Nanobody substitutions at the surface of ParE

The nanobody covered a largely helical surface of ParE, a plasmid stabilization system protein from Propionibacteriaceae, where acidic side chains border a patch of leucines. All structures and binding outcomes described here came from computational prediction, with none measured experimentally.

Target sequence: MSRPLHYSPEALAQLDELEIYLVERAGPRIADAYLDRLLAYCDRLAEDPIVGHHRDDLLPGLMTRVFEKSRVVCFLQTSSGVHVIAIYGSGQDWEHHLRDSAP

Starting nanobody: QVQLVESGGGLVQAGGSLTLSCVASGRTDSIKVMGWFRQAPGKEREFVAAIRWSSGDTNYADSVKGRFTISRDDAKNTVYLQMNSLKPEETAVYYCAASSSRYEIFLEESYDYWGQGTQVTVSS

The predicted pose of the binder on its target:
């Protein structure tokens, strides 16, 4: 049974920035196809069983998955559903960024 | 800006099959997702299926998985809903919808454009 999927404001901003970046580098057709695949991947994160690397060391309840060796999807599984909280480039120092943005 | 026209509705016996079509016209280059919703009498409109336009990835409501198939013909700006093994509970008006957003595709609020609907009646 599928759970609700939500995106944080930060994740949405990152996706907007990614779209701009991809359009500039590869054109709108390639950007659209990539983003569709990425978001379809995120849709499937909410399906049972929910699978990912547990990273409680970074944030309690945090799970991560790597999409096409290019993006790290950071998400939480809660009683209200699956929450995508950030999407980083695989080459980013995203672990450091995530620790810095935690309260 | 975008017009959606459904066709293919009608009366069918329980266990039967039906294919719905939806043709998009106007400024269709902005469409990222197309999908189907349905509204049975006295009920809220509910998500049935969606297809992401650029990738072809599909999503289905749990109640229709394995029986319904959404597909697209990019050249005709047309989306189809093949409905097999129909049940009387699936009697509803079926609406085609389109969105310029890739997000939250299960929510009717995410869809910018709607067809007028086509009636599907499944007799027992």
């Amino acid at each position: 049974m599928s759970r609700p999927l939500h995106y944080s404001p930060e994740a949405l901003a990152q996706l907007d920035e990614l779209e701009i970046y991809l359009v500039e580098r590869a054109g709108p057709r390639i950007a659209d196809a990539y983003l569709d695949r990425l978001l379809a991947y995120c849709d499937r994160l909410a399906e049972d069983p929910i699978v990912g690397h547990h990273r409680d060391d970074l944030l309690p309840g945090l799970m991560t998955r790597v999409f096409e060796k290019s993006r790290v999807v950071c998400f939480l599984q809660t009683s209200s559903g699956v929450h995508v909280i950030a999407i980083y480039g695989s080459g980013q120092d995203w672990e450091h960024h995530l620790r810095d943005s935690a309260p | 800006q975008v017009q959606l026209v459904e066709s293919g509705g009608g009366l069918v016996q329980a266990g039967g099959s039906l294919t719905l079509s939806c043709v998009a016209s106007g400024r269709t280059d902005s469409i990222k997702v197309m999908g189907w919703f349905r509204q049975a009498p006295g009920k809220e409109r509910e998500f049935v299926a969606a297809i992401r336009w650029s990738s072809g990835d599909t999503n289905y409501a749990d109640s229709v998985k394995g029986r319904f198939t959404i597909s697209r013909d990019d050249a005709k700006n047309t989306v189809y809903l093949q409905m097999n093994s129909l049940k009387p509970e699936e009697t509803a008006v079926y609406y085609c919808a389109a969105s310029s957003s890739r997000y939250e595709i299960f929510l009717e609020e995410s869809y910018d454009y709607w067809g007028q609907g086509t009636q599907v009646t499944v007799s027992s």

Residues are numbered sequentially along each chain, without an antibody numbering scheme. Initially, the nanobody's CDR2 lay along the target helix spanning Asp32 to Arg44, CDR3 reached the leucines and nearby carboxylates, and Lys32 of CDR1 formed a salt bridge with target Asp32. Each trial modified the current lead, beginning with this design, and was compared with it.

Trial 1. R52K replaced a CDR2 arginine that packed against target Asp36, Leu39 and Ala40 and formed a salt bridge with Asp43. Predicted affinity was lower. No reliable binding arrangement emerged, suggesting that positive charge alone could not replace arginine's reach and flat guanidinium group.

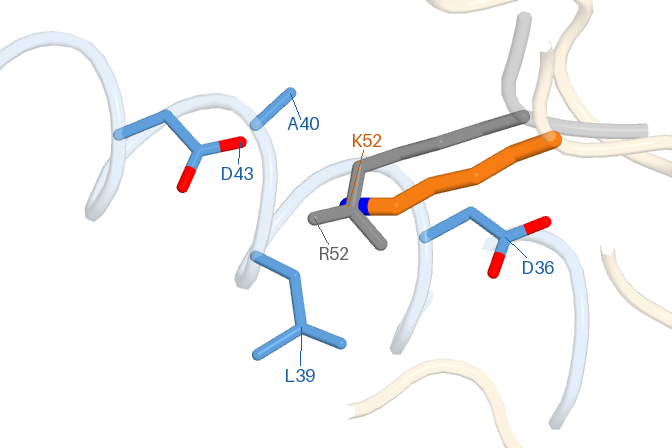
R52K beside target Asp36, Leu39, Ala40 and Asp43, with the old side chain gray, the new one orange and target residues blue. Only one of the repeated predictions is pictured each time, with dashes for its possible hydrogen bonds; a bond that most other predictions lack is treated as absent in the text.

Trial 2. D57S removed a CDR2 carboxylate that paired with target Arg44 and lay against Ala40. Predicted affinity was essentially unchanged, and the lead was retained. Serine only grazed Ala40, but new contacts elsewhere, including a salt bridge from nanobody Lys65 to target Glu47, may have offset the loss.

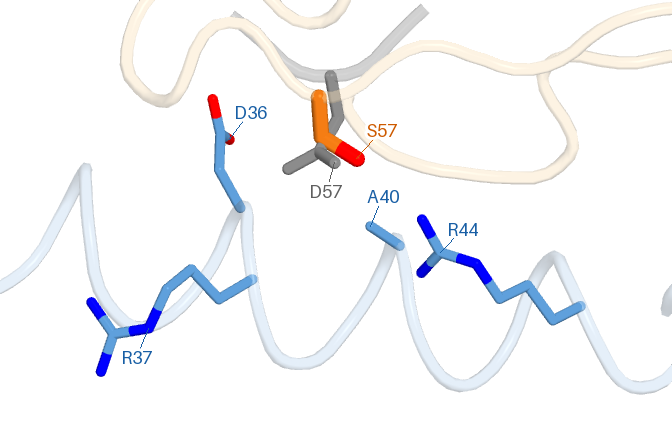
D57S with target Asp36, Arg37, Ala40 and Arg44.

Trial 3. R52A truncated the arginine that spanned target Asp36 to Asp43. This substitution was expected to reduce affinity. The complex could not be modelled with confidence, plausibly because a methyl group supplied neither the salt bridge nor the packing.

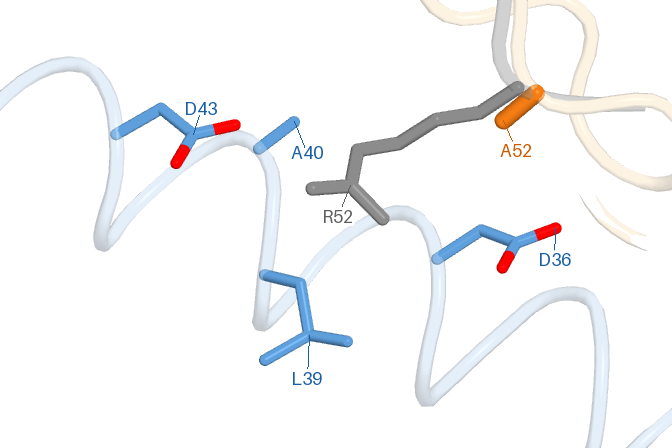
R52A with target Asp36, Leu39, Ala40 and Asp43.

Trial 4. Y103V exchanged a CDR3 tyrosine that rested on target Leu12, Leu15 and Leu39. Predicted affinity was much higher, and the variant became the current lead. Valine packed against target Tyr7 and Leu12, while nanobody Arg102 lost its contact with Leu39. A compact, nonpolar side chain probably fitted this hydrophobic patch more easily than the long phenol.

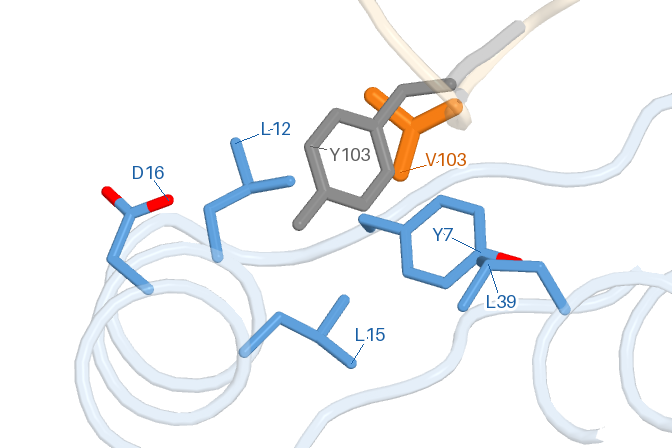
Y103V with target Tyr7, Leu12, Leu15, Asp16 and Leu39.

Trial 5. V103S placed a hydroxyl where valine met target Tyr7 and Leu12. The change was computed to be unfavorable, so valine stayed. Serine made only marginal contact with target Leu12 and Leu39, suggesting that the patch needed nonpolar surface as well as modest size.

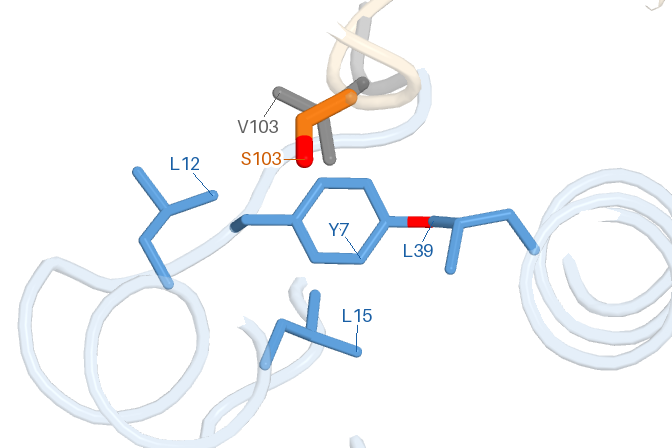
V103S with target Tyr7, Leu12, Leu15 and Leu39.

Trial 6. S54F enlarged a CDR2 residue that touched target Asp32 and hydrogen-bonded through its backbone to Asp36. The substitution was expected to enhance affinity and was carried forward. Phenylalanine preserved both interactions and also packed against Asp36, so the gain likely came from covering more of the helix.

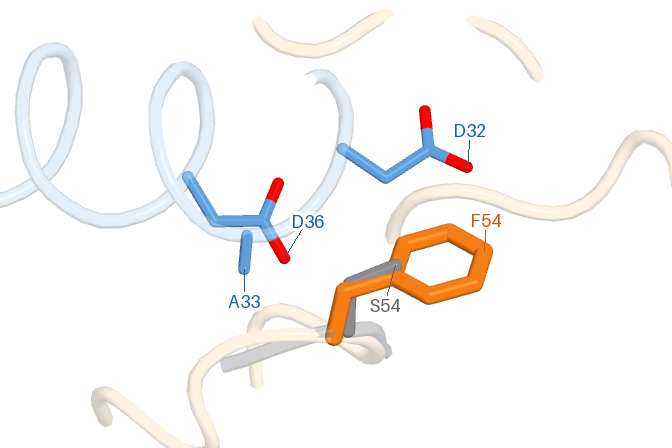
S54F with target Asp32, Ala33 and Asp36.

Trial 7. S99A altered a CDR3 residue with no persistent target contact. Predicted affinity rose, and Ala99 joined the current lead. Alanine likewise made no steady contact, and nanobody Phe106 lost its packing on target Met1. The contacts did not explain the improvement.

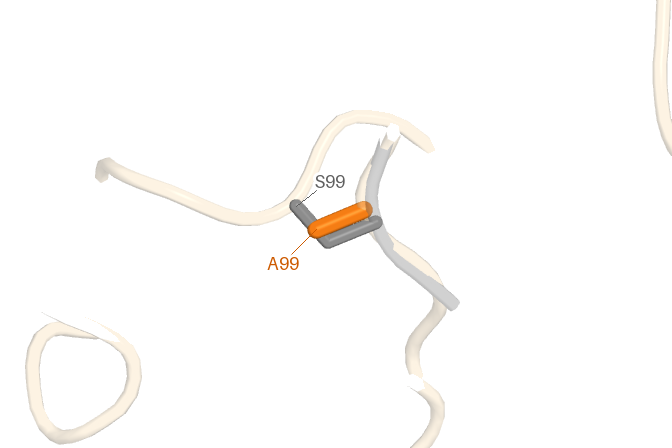
S99A, with no target residue close enough to be drawn.

Trial 8. R52I put a branched hydrocarbon in place of the arginine that paired with target Asp43 and lay across Asp36, Leu39 and Ala40. It was computed to be strongly unfavorable. As with lysine and alanine, no dependable complex was obtained, implying that this site needed arginine's combination of shape and charge.

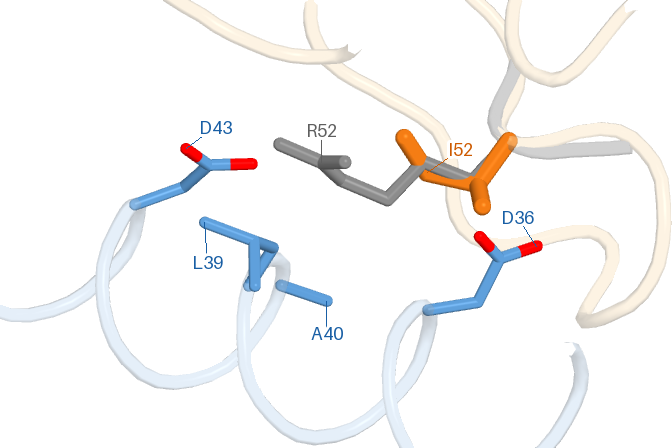
R52I, overlaid on the earlier design's pose, with target Asp36, Leu39, Ala40 and Asp43.

Trial 9. D57Y replaced an aspartate that, in the current lead, packed only against target Ala40. The variant had lower predicted affinity. Tyrosine kept that contact and nanobody Ser55 gained a hydrogen bond to target Asp36, but nanobody Arg102 lost one to the backbone of target Asp32. Since serine had been tolerated earlier, the ring's bulk may have disturbed the fit.

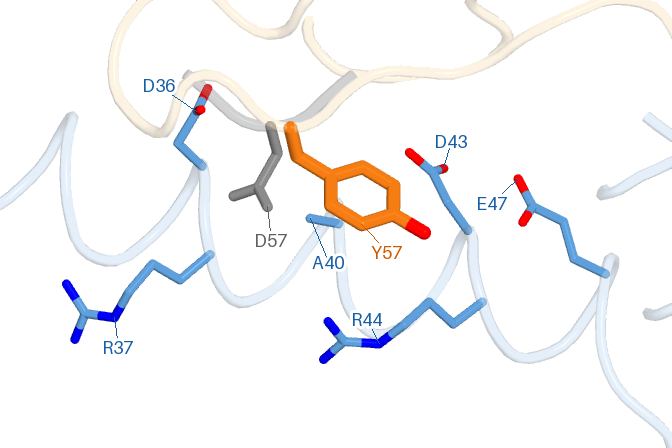
D57Y with target Asp36, Arg37, Ala40, Asp43, Arg44 and Glu47.

Trial 10. I105Y changed a CDR3 isoleucine that only brushed target Asp43. A reduction in affinity was expected. Tyrosine engaged Asp43 no further, while nanobody Asp62 and Arg102 lost their hydrogen bonds to the target backbone at Ser2 and Asp32, respectively. The larger residue may have shifted the interface without contributing to it.

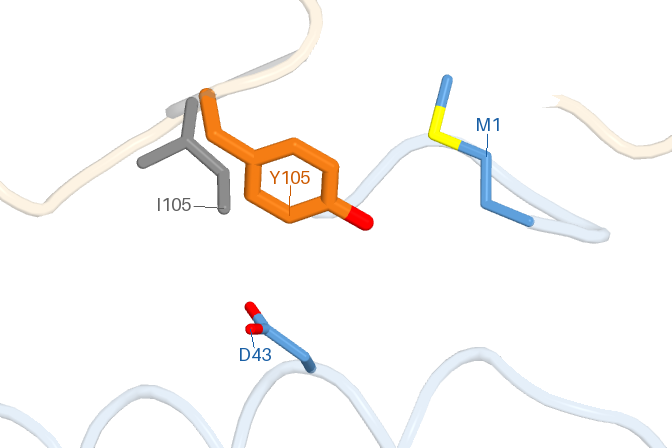
I105Y with target Met1 and Asp43.

Trial 11. S55A removed the hydroxyl from a CDR2 serine that packed on target Asp36 and bonded to it through the main chain. This was computed to be unfavorable. Alanine retained both contacts and nanobody Val103 reached target Leu39, but nanobody Asp57 now lay near target Asp36 and Asp43. Repulsion between these like charges, along with lost contacts from nanobody Arg52, Asp62 and Arg102, could account for the decline.

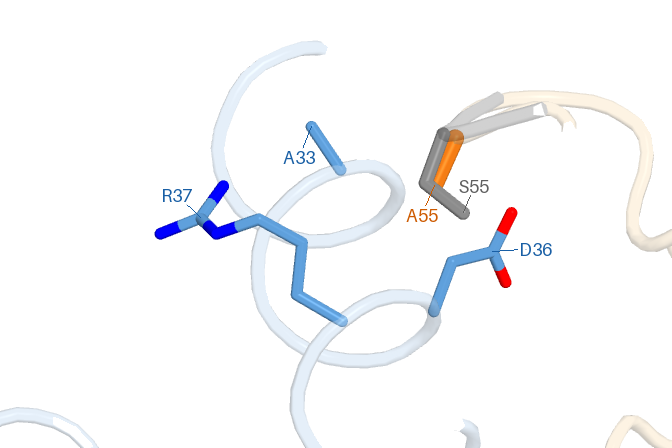
S55A with target Ala33, Asp36 and Arg37.

Trial 12. R102V replaced the CDR3 arginine that formed salt bridges with target Glu19, Asp32 and Asp36, hydrogen-bonded to the Asp32 backbone and packed on Leu35 and Leu39. Predicted affinity fell sharply. The nanobody could not be placed reliably, presumably because short, uncharged valine could not satisfy the acidic cluster.

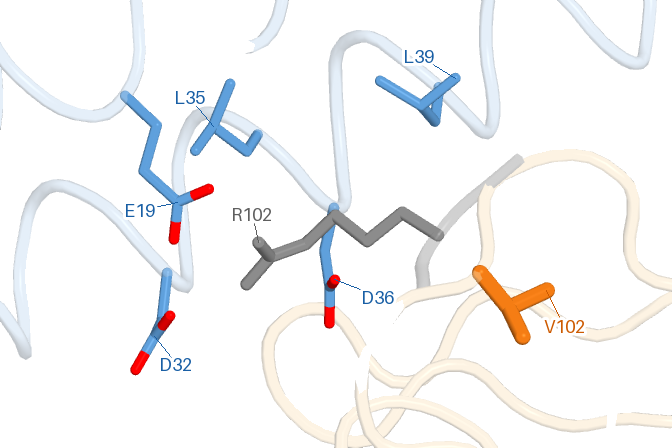
R102V, overlaid on the earlier design's pose, with target Glu19, Asp32, Leu35, Asp36 and Leu39.

Trial 13. R102N introduced a neutral amide where arginine bridged the same target carboxylates and leucines. It was expected to reduce affinity greatly. The nanobody shifted position and asparagine touched only target Leu39, suggesting that polarity without length or charge was insufficient.

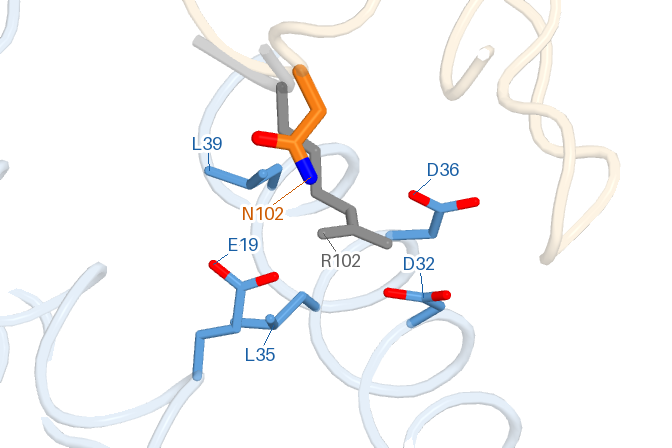
R102N with target Glu19, Asp32, Leu35, Asp36 and Leu39.

Trial 14. F106Y added a hydroxyl to a CDR3 phenylalanine in faint contact with target Asp43. Predicted affinity remained about the same, and phenylalanine was kept. Tyrosine packed on target Met1 and Leu5 and hydrogen-bonded to the Leu5 backbone. Nanobody Tyr60 and Asp62 bonded to the Met1 backbone, while Asp62 released Ser2. These contacts with a possibly flexible chain end apparently offered little net benefit.

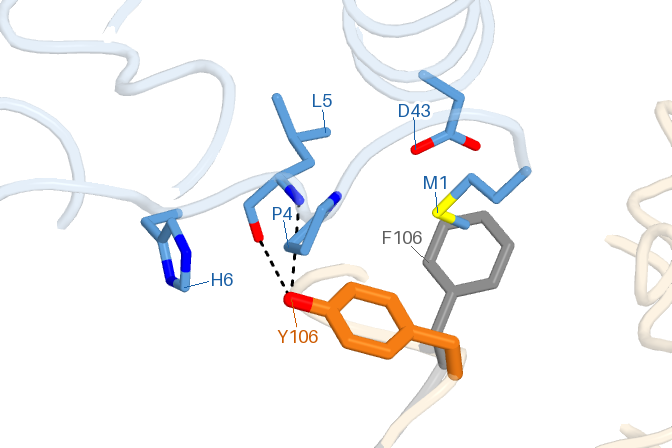
F106Y with target Met1, Pro4, Leu5, His6 and Asp43.

Trial 15. T58L exchanged a CDR2 threonine that had no consistent contact with the target. Predicted affinity declined. Leucine also stayed clear of the target; nanobody Glu104 gained contacts with target Tyr7, while nanobody Arg102 lost its hydrogen bond to the target's Asp32 backbone. The effect was probably indirect.

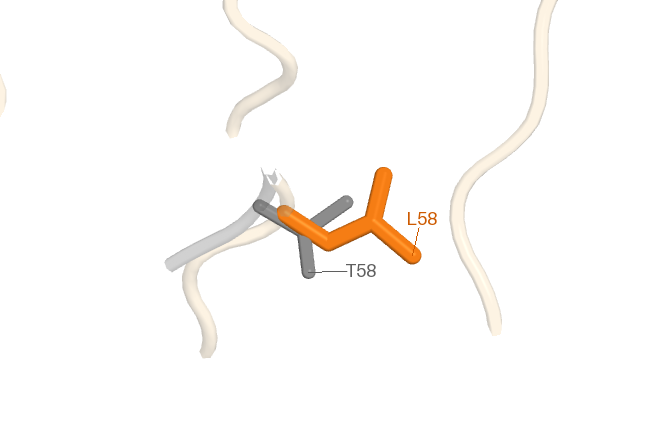
T58L, with no target residue close enough to be drawn.

Trial 16. R102M put a long, neutral side chain in place of the arginine paired with target Glu19, Asp32 and Asp36. The substitution was computed to be unfavorable, though less severely than valine or asparagine. Methionine packed on target Asp32, Leu35, Asp36 and Leu39 without salt bridges, and nanobody Val103 lost contact with target Tyr7. Length evidently preserved some of the fit, but seemed unable to compensate for the missing charge.

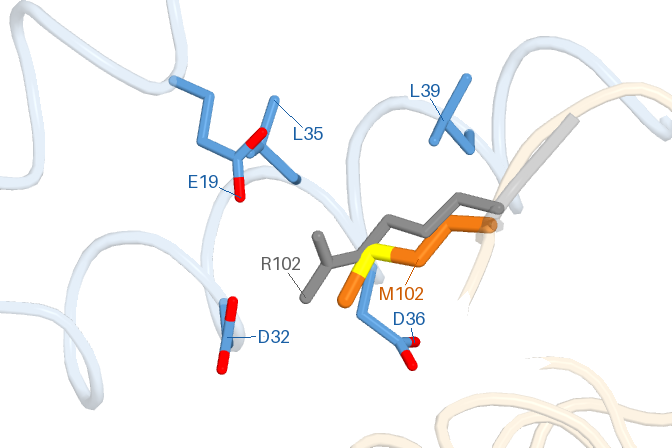
R102M with target Glu19, Asp32, Leu35, Asp36 and Leu39.

Trial 17. N59Y replaced a CDR2 asparagine that lay against target Asp43. Predicted affinity was lower. Tyrosine kept that contact and added a hydrogen bond to Asp43, and nanobody Asp57 paired with target Arg44, while nanobody Asp62 lost its bond to the target's Ser2 backbone. The contacts gave no clear reason for the decline.

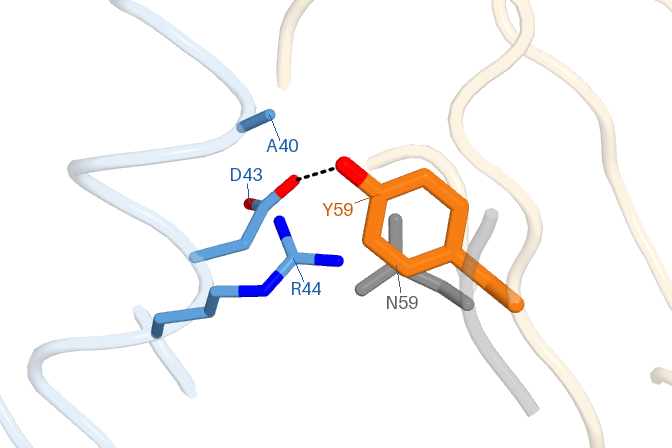
N59Y with target Ala40, Asp43 and Arg44.

The best design overall carried S54F/S99A/Y103V. Its predicted affinity was much higher than that of the starting nanobody, and its interface was modelled with confidence.

Final nanobody: QVQLVESGGGLVQAGGSLTLSCVASGRTDSIKVMGWFRQAPGKEREFVAAIRWFSGDTNYADSVKGRFTISRDDAKNTVYLQMNSLKPEETAVYYCAAASSRVEIFLEESYDYWGQGTQVTVSS

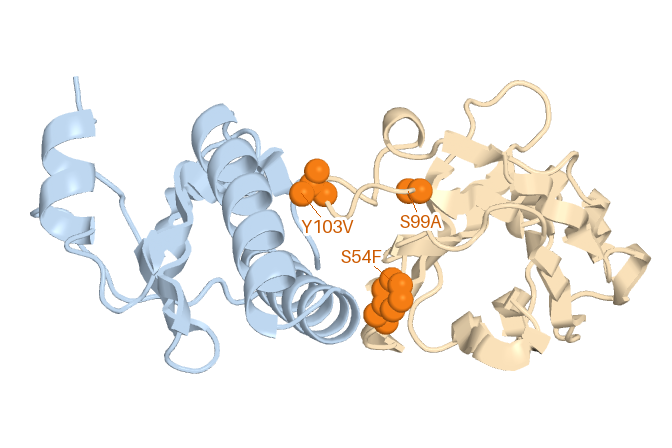
The final complex, with the target pale blue, the nanobody pale orange and side chains that differ from the start shown as orange spheres.

Against this target, the predictions favored arginine at nanobody positions 52 and 102, where long, positively charged side chains could pack along the helix and reach target Asp43 and the Glu19, Asp32 and Asp36 cluster, respectively. They also favored compact, nonpolar valine at 103 against target Tyr7 and Leu12, phenylalanine at 54 over target Asp32 and Asp36, serine at 55 and, for unclear reasons, alanine at 99. Position 57 accepted aspartate or serine, and 106 either phenylalanine or tyrosine. The predictions argued against replacing either arginine, even with lysine at 52, against tyrosine or serine at 103, and against tyrosine at 57, 59 or 105 or leucine at 58.